The target is a helix-turn-helix transcriptional regulator from Streptomyces.

Target sequence: MRPSASPYCPYCKLGEPERWDNETEWIRQGFLRIPDLTDRELEMFKEMTCGPSNEELGKRLGMTVRTVKFHLENMRGKLGGLSRVQTCLLAVHHRIATCPAGHV

Starting antibody Fv, with heavy chain (HC) and light chain (LC) each numbered sequentially: VH: QVQLVQSGAEVKKPGASVKVSCKASGYTFTSYLIHWVRQAPGQGLEWMGYISPNSGGTSYHQNFKDRVTMTRDTSISTAYMELSRLRSDDTAVYYCARALSKRPRGDLLIIWGQGTTVTVSS VL: DIVMSQSPSSLSASVGDRVTITCKSSQSVWGSSLNIDFLAWYQQKPGKSPKLLIYWSSMLKSGVPDRFSGSGSGTDFTLTISSLQPEDFATYYCQQSNSGYTFGQGTKLEIK

All structures and outcomes here are computed predictions, and none rests on a measured affinity.

Round 1 tests LC Y55L, which comes out far behind the start in the prediction. The framework tyrosine hydrogen bonds to the backbone of target Leu32 and rests against Leu32 and Pro35. With leucine, the model finds no reliable binding pose. Leucine is hydrophobic but has neither a ring nor a side-chain donor, and either loss could matter.

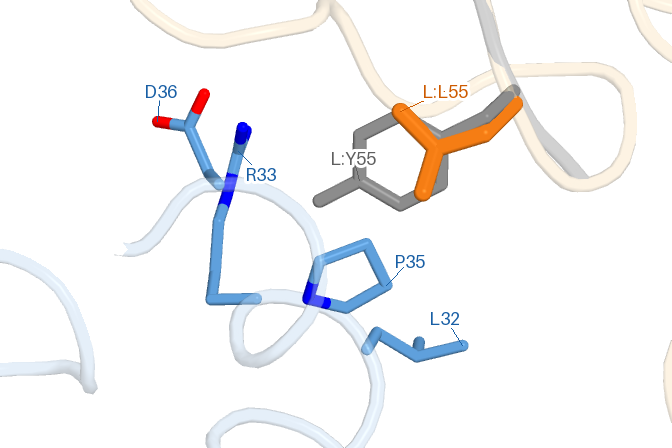
LC Y55L overlaid on the earlier pose, with the old side chain in gray, the new one in orange, and target Leu32, Arg33, Pro35 and Asp36 in blue. Throughout, dashed lines are the polar contacts of just the one model drawn; a bond that most other predictions lack is treated as absent in the text.

In round 2, HC N54S leaves predicted binding about where it was. Neither asparagine nor serine at this CDR-H2 position keeps a contact with the target, which probably explains the indifference. The start remains the running best.

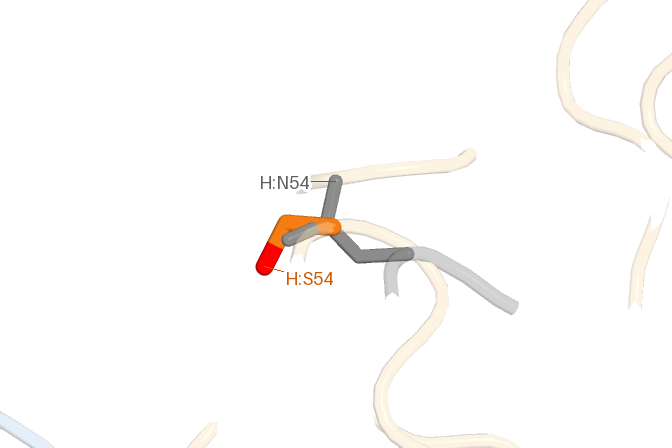
HC N54S, with no target residue near enough to draw.

Round 3, HC L108V, is expected to reduce affinity sharply. This CDR-H3 leucine lies against target Pro35, and the valine variant cannot be placed with confidence. Valine is shorter and branches next to the backbone, so it may fail to reach the proline ring or may alter the loop's shape.

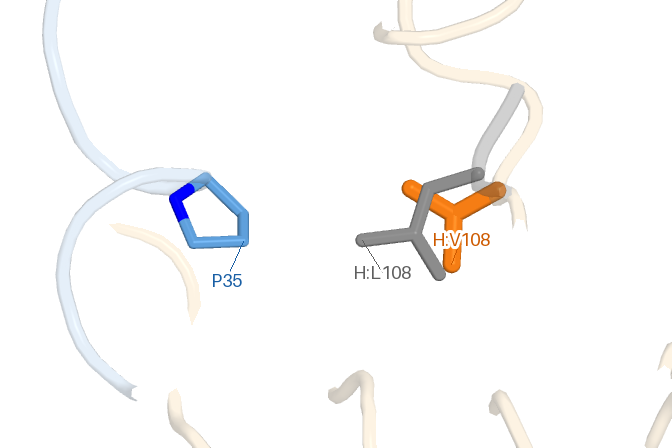
HC L108V beside target Pro35, overlaid on the earlier pose.

Round 4 brings LC W56M, which is computed to be unfavorable. The CDR-L2 tryptophan covers target Phe31, Leu32 and Pro35, a nonpolar patch on a helical surface. With methionine the pose becomes uncertain. A thin, flexible chain is plausibly a poor substitute for the broad indole face, even though both are hydrophobic.

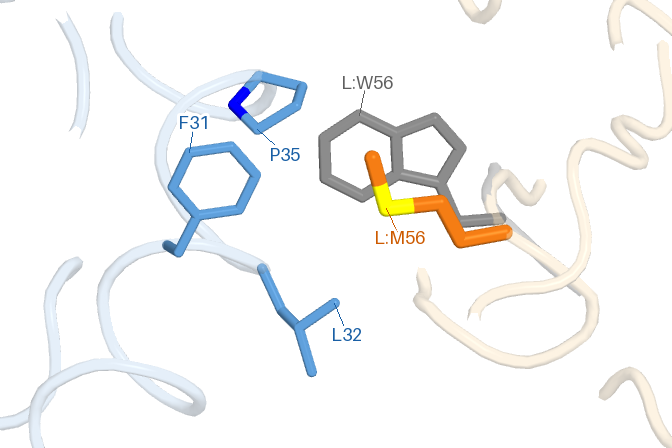
LC W56M with target Phe31, Leu32 and Pro35, overlaid on the earlier pose.

With HC R98T in round 5, the design is far less likely to bind, by the model. The arginine at the base of CDR-H3 forms a salt bridge with target Asp39. Threonine is short and neutral, and no dependable complex emerges, suggesting that this charge pair helps anchor the heavy chain.

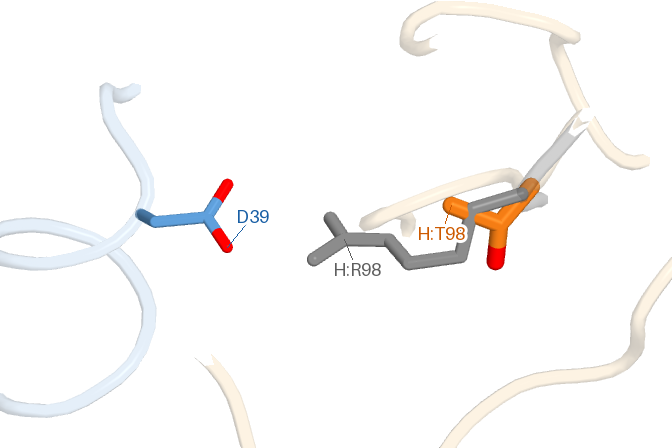
HC R98T and target Asp39, overlaid on the earlier pose.

Round 6, LC N35R, comes out level with the running best and is not kept. This CDR-L1 position hydrogen bonds to target Arg28 through its backbone, so the bond survives the swap. The new arginine puts a positive charge near Arg28, and LC Tyr55 loses its packing against target Leu32, with little apparent net cost.

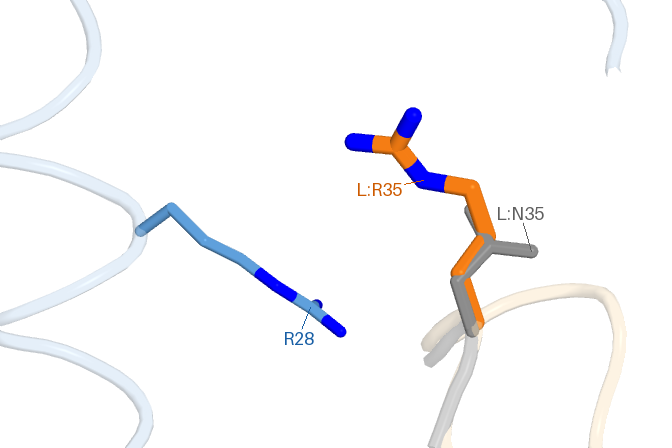
LC N35R next to target Arg28.

In round 7, LC I36G is predicted to diminish binding greatly. The CDR-L1 isoleucine nestles against target Phe31 and Leu32, whereas the glycine variant has no trustworthy pose. Removing the side chain probably leaves a gap over the nonpolar patch and may also loosen the loop.

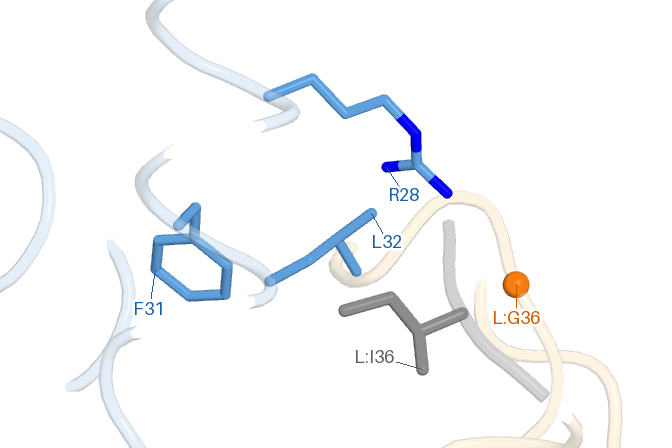
LC I36G with target Arg28, Phe31 and Leu32, overlaid on the earlier pose.

Round 8 tries LC I36E at the same position, and it too falls far behind in the prediction. Again the model cannot settle on a complex. Glutamate would put a carboxylate where isoleucine meets target Phe31 and Leu32, and burying a charge there is likely costly. Together, the two variants point to a need for nonpolar bulk.

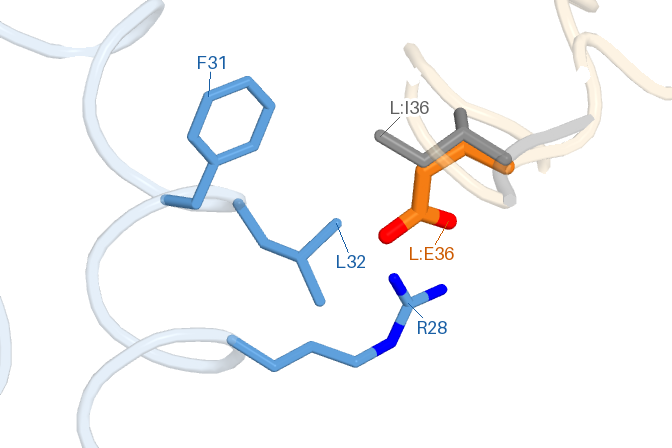
LC I36E with target Arg28, Phe31 and Leu32, overlaid on the earlier pose.

Round 9, LC W30L, makes no appreciable difference to predicted binding. Neither residue at this CDR-L1 position touches the target consistently, though the pose shifts. HC Ser31 gains a backbone hydrogen bond to target Lys46, and HC Tyr32 moves from target Leu42 to Asp39. Meanwhile HC Val2 leaves target Asp39 and LC Leu34 leaves target Ala97. The exchanges seem to cancel, and the start is still the running best.

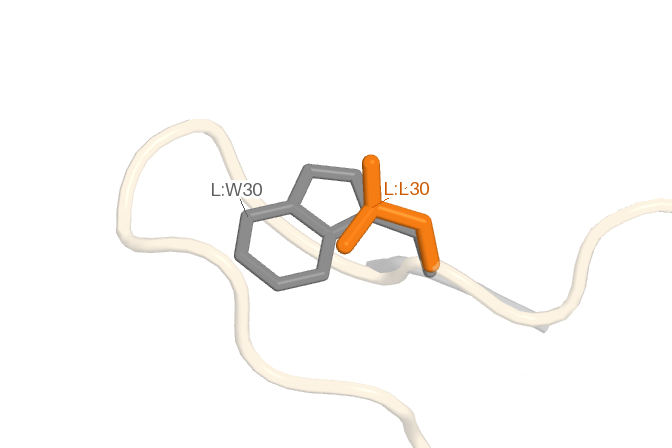
LC W30L with the old binder overlaid on the new pose and no target residue close enough to draw.

Round 10 introduces LC S33Y, which is expected to enhance affinity. The CDR-L1 serine has no lasting contact, while tyrosine hydrogen bonds to target His93 and lies against His93, Ile96, Ala97 and Val104. A large ring with a polar tip plausibly suits this mixed surface, which serine seems too short to reach.

The pose also shifts. Hydrogen bonds appear from HC Thr28 to target Glu43, from the HC Ser31 backbone to target Lys46, and from HC Arg103 to the backbone of target Arg95. Target Asp36 loses its salt bridge with LC Lys61 and its bond to the LC Ser62 backbone, and HC Val2 leaves target Asp39. Some of the benefit may therefore come from repositioning. This variant becomes the running best.

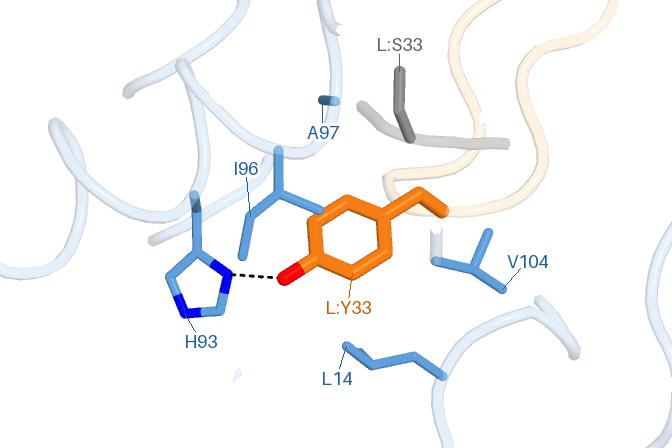
LC S33Y with target Leu14, His93, Ile96, Ala97 and Val104, the old binder overlaid on the new pose.

In round 11, LC G31L comes out ahead in the prediction. Glycine at this CDR-L1 position makes no regular contact, and leucine reaches target Val104. In exchange, LC Tyr33 lets go of target Ile96 and Ala97, and LC Leu34 also loses Ala97. The new hydrophobic contact or a less flexible loop may account for the gain, though the contacts alone do not settle it. The mutation is carried forward with LC S33Y.

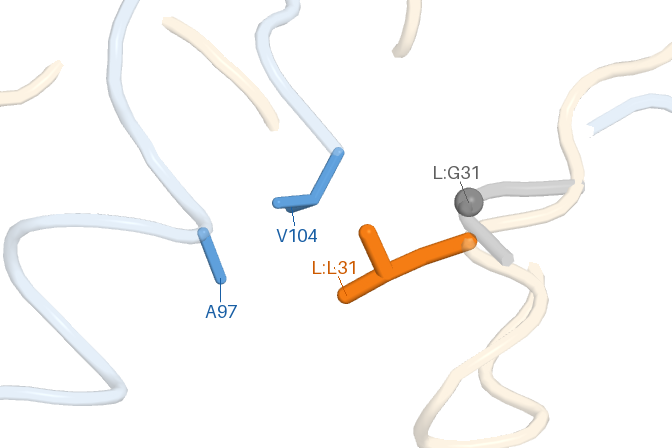
LC G31L near target Ala97 and Val104.

Round 12, LC Y55H, is computed to be roughly neutral, so tyrosine stays. Histidine preserves the hydrogen bond to the backbone of target Leu32 and the contact with Pro35, giving up only the packing against Leu32. Set beside the leucine of round 1, which was tested on an earlier design, this suggests that a ring able to donate a hydrogen bond is what counts here.

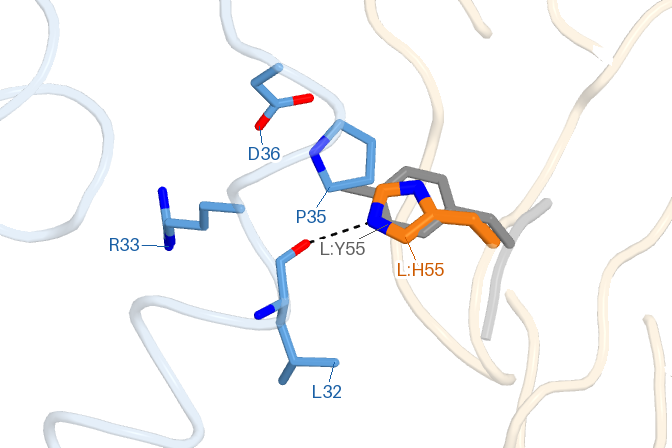
LC Y55H with target Leu32, Arg33, Pro35 and Asp36.

Round 13 makes HC R105P and is predicted to diminish binding severely. The CDR-H3 arginine pairs backbone to backbone with target Thr98, leans on Thr98 and Cys99, and hydrogen bonds to the backbone of target Val104. The proline variant yields no convincing pose. Proline lacks an amide hydrogen and restricts the main chain, so it may disrupt the backbone pairing as well as removing the long side chain.

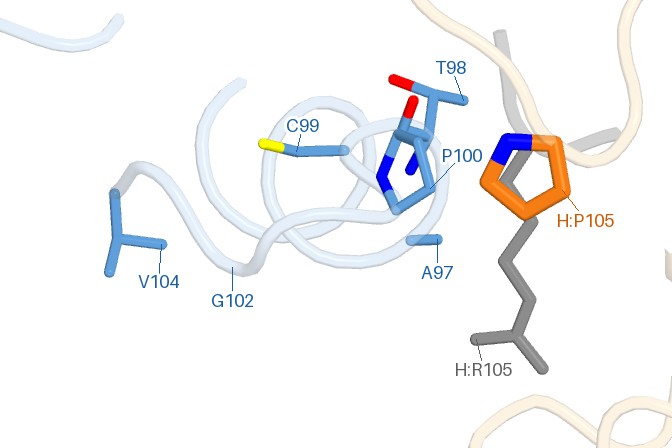
HC R105P with target Ala97, Thr98, Cys99, Pro100 and Val104.

With HC T28K in round 14, expected affinity is essentially unchanged, and the mutation is set aside. The CDR-H1 threonine hydrogen bonds to target Glu43, while lysine only grazes it. An opposite charge nearby does not guarantee a salt bridge, and the original hydrogen bond appears to contribute little.

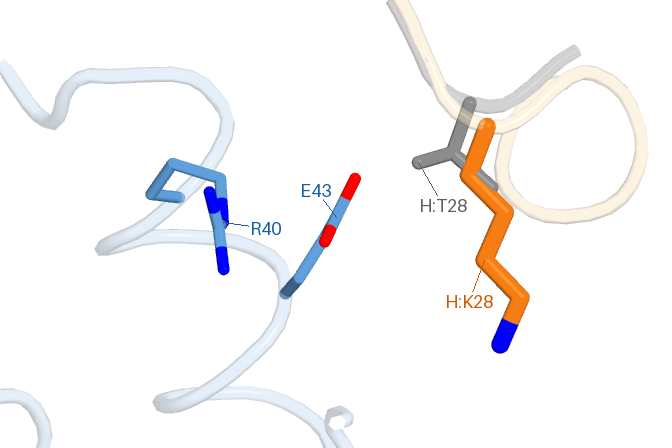
HC T28K near target Arg40 and Glu43.

Round 15, HC K102G, is predicted to boost binding. Both lysine and glycine at this CDR-H3 position make only marginal contact with target Lys46. Elsewhere, HC Ser31 and Tyr32 settle against target Glu43, with Tyr32 adding a hydrogen bond to it. HC Leu100 loses target Leu42, and both HC Arg105 and LC Leu31 lose target Val104. Removing a positive charge near Lys46 may ease repulsion, or glycine may let the loop relax so that CDR-H1 sits closer. The mutation joins the running best.

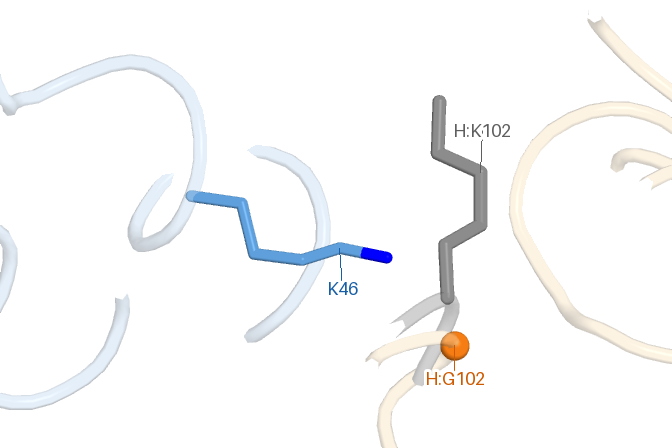
HC K102G beside target Lys46.

Round 16 repeats HC R105P, now alongside HC Gly102, and it is computed to be strongly unfavorable. This time a pose is available to inspect. Proline still touches target Thr98 but loses the backbone hydrogen bond to it and the contact with Cys99. HC Ser31 parts from target Glu43 and Lys46, and HC Tyr32 loses its bond to the backbone of target Asp39 while picking up Leu42. This supports a role for the backbone pairing and suggests that the disturbance spreads to CDR-H1. Arginine stays.

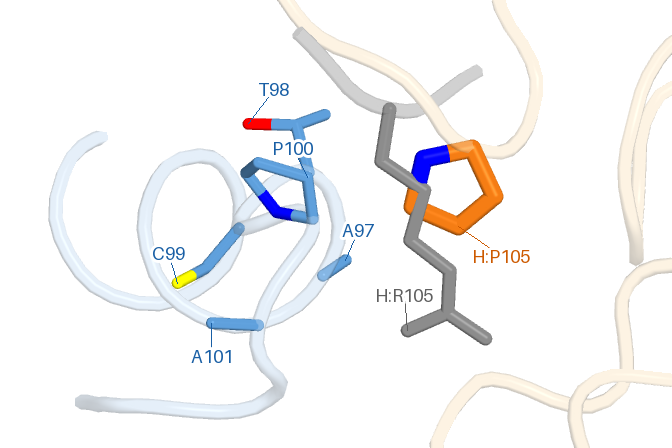
HC R105P with target Ala97, Thr98, Cys99, Pro100 and Ala101.

The best design of the series is that of round 15, carrying LC S33Y, LC G31L and HC K102G. It comes out far ahead of the start in the prediction, with a confidently modelled interface.

Final sequence: VH: QVQLVQSGAEVKKPGASVKVSCKASGYTFTSYLIHWVRQAPGQGLEWMGYISPNSGGTSYHQNFKDRVTMTRDTSISTAYMELSRLRSDDTAVYYCARALSGRPRGDLLIIWGQGTTVTVSS VL: DIVMSQSPSSLSASVGDRVTITCKSSQSVWLSYLNIDFLAWYQQKPGKSPKLLIYWSSMLKSGVPDRFSGSGSGTDFTLTISSLQPEDFATYYCQQSNSGYTFGQGTKLEIK

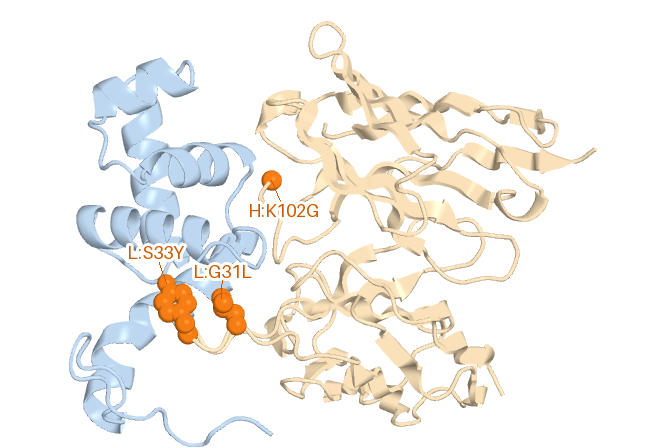
The whole final complex, with the target in pale blue, the binder in pale orange, and the side chains that differ from the start as orange spheres.

Against this target, the predictions favor a binder that covers the helical patch of Phe31, Leu32 and Pro35 with substantial nonpolar side chains. Isoleucine at LC 36, tryptophan at LC 56 and leucine at HC 108 fill that role, together with a hydrogen-bonding ring, tyrosine or histidine, at LC 55. In CDR-H3, they favor HC Arg98 paired with target Asp39, and a residue at HC 105 whose backbone can bond to target Thr98.

Around these anchors, the model prefers larger side chains in CDR-L1: tyrosine at LC 33 to reach target His93, and leucine at LC 31, which ends up against target Ala97. It also prefers glycine to lysine at HC 102, near target Lys46. HC 28, HC 54, LC 30 and LC 35 each tolerate the one substitution tried. The changes to avoid, by these predictions, are shrinking the side chains over the nonpolar patch, placing a charge at LC 36, removing the salt bridge to target Asp39, and putting proline at HC 105.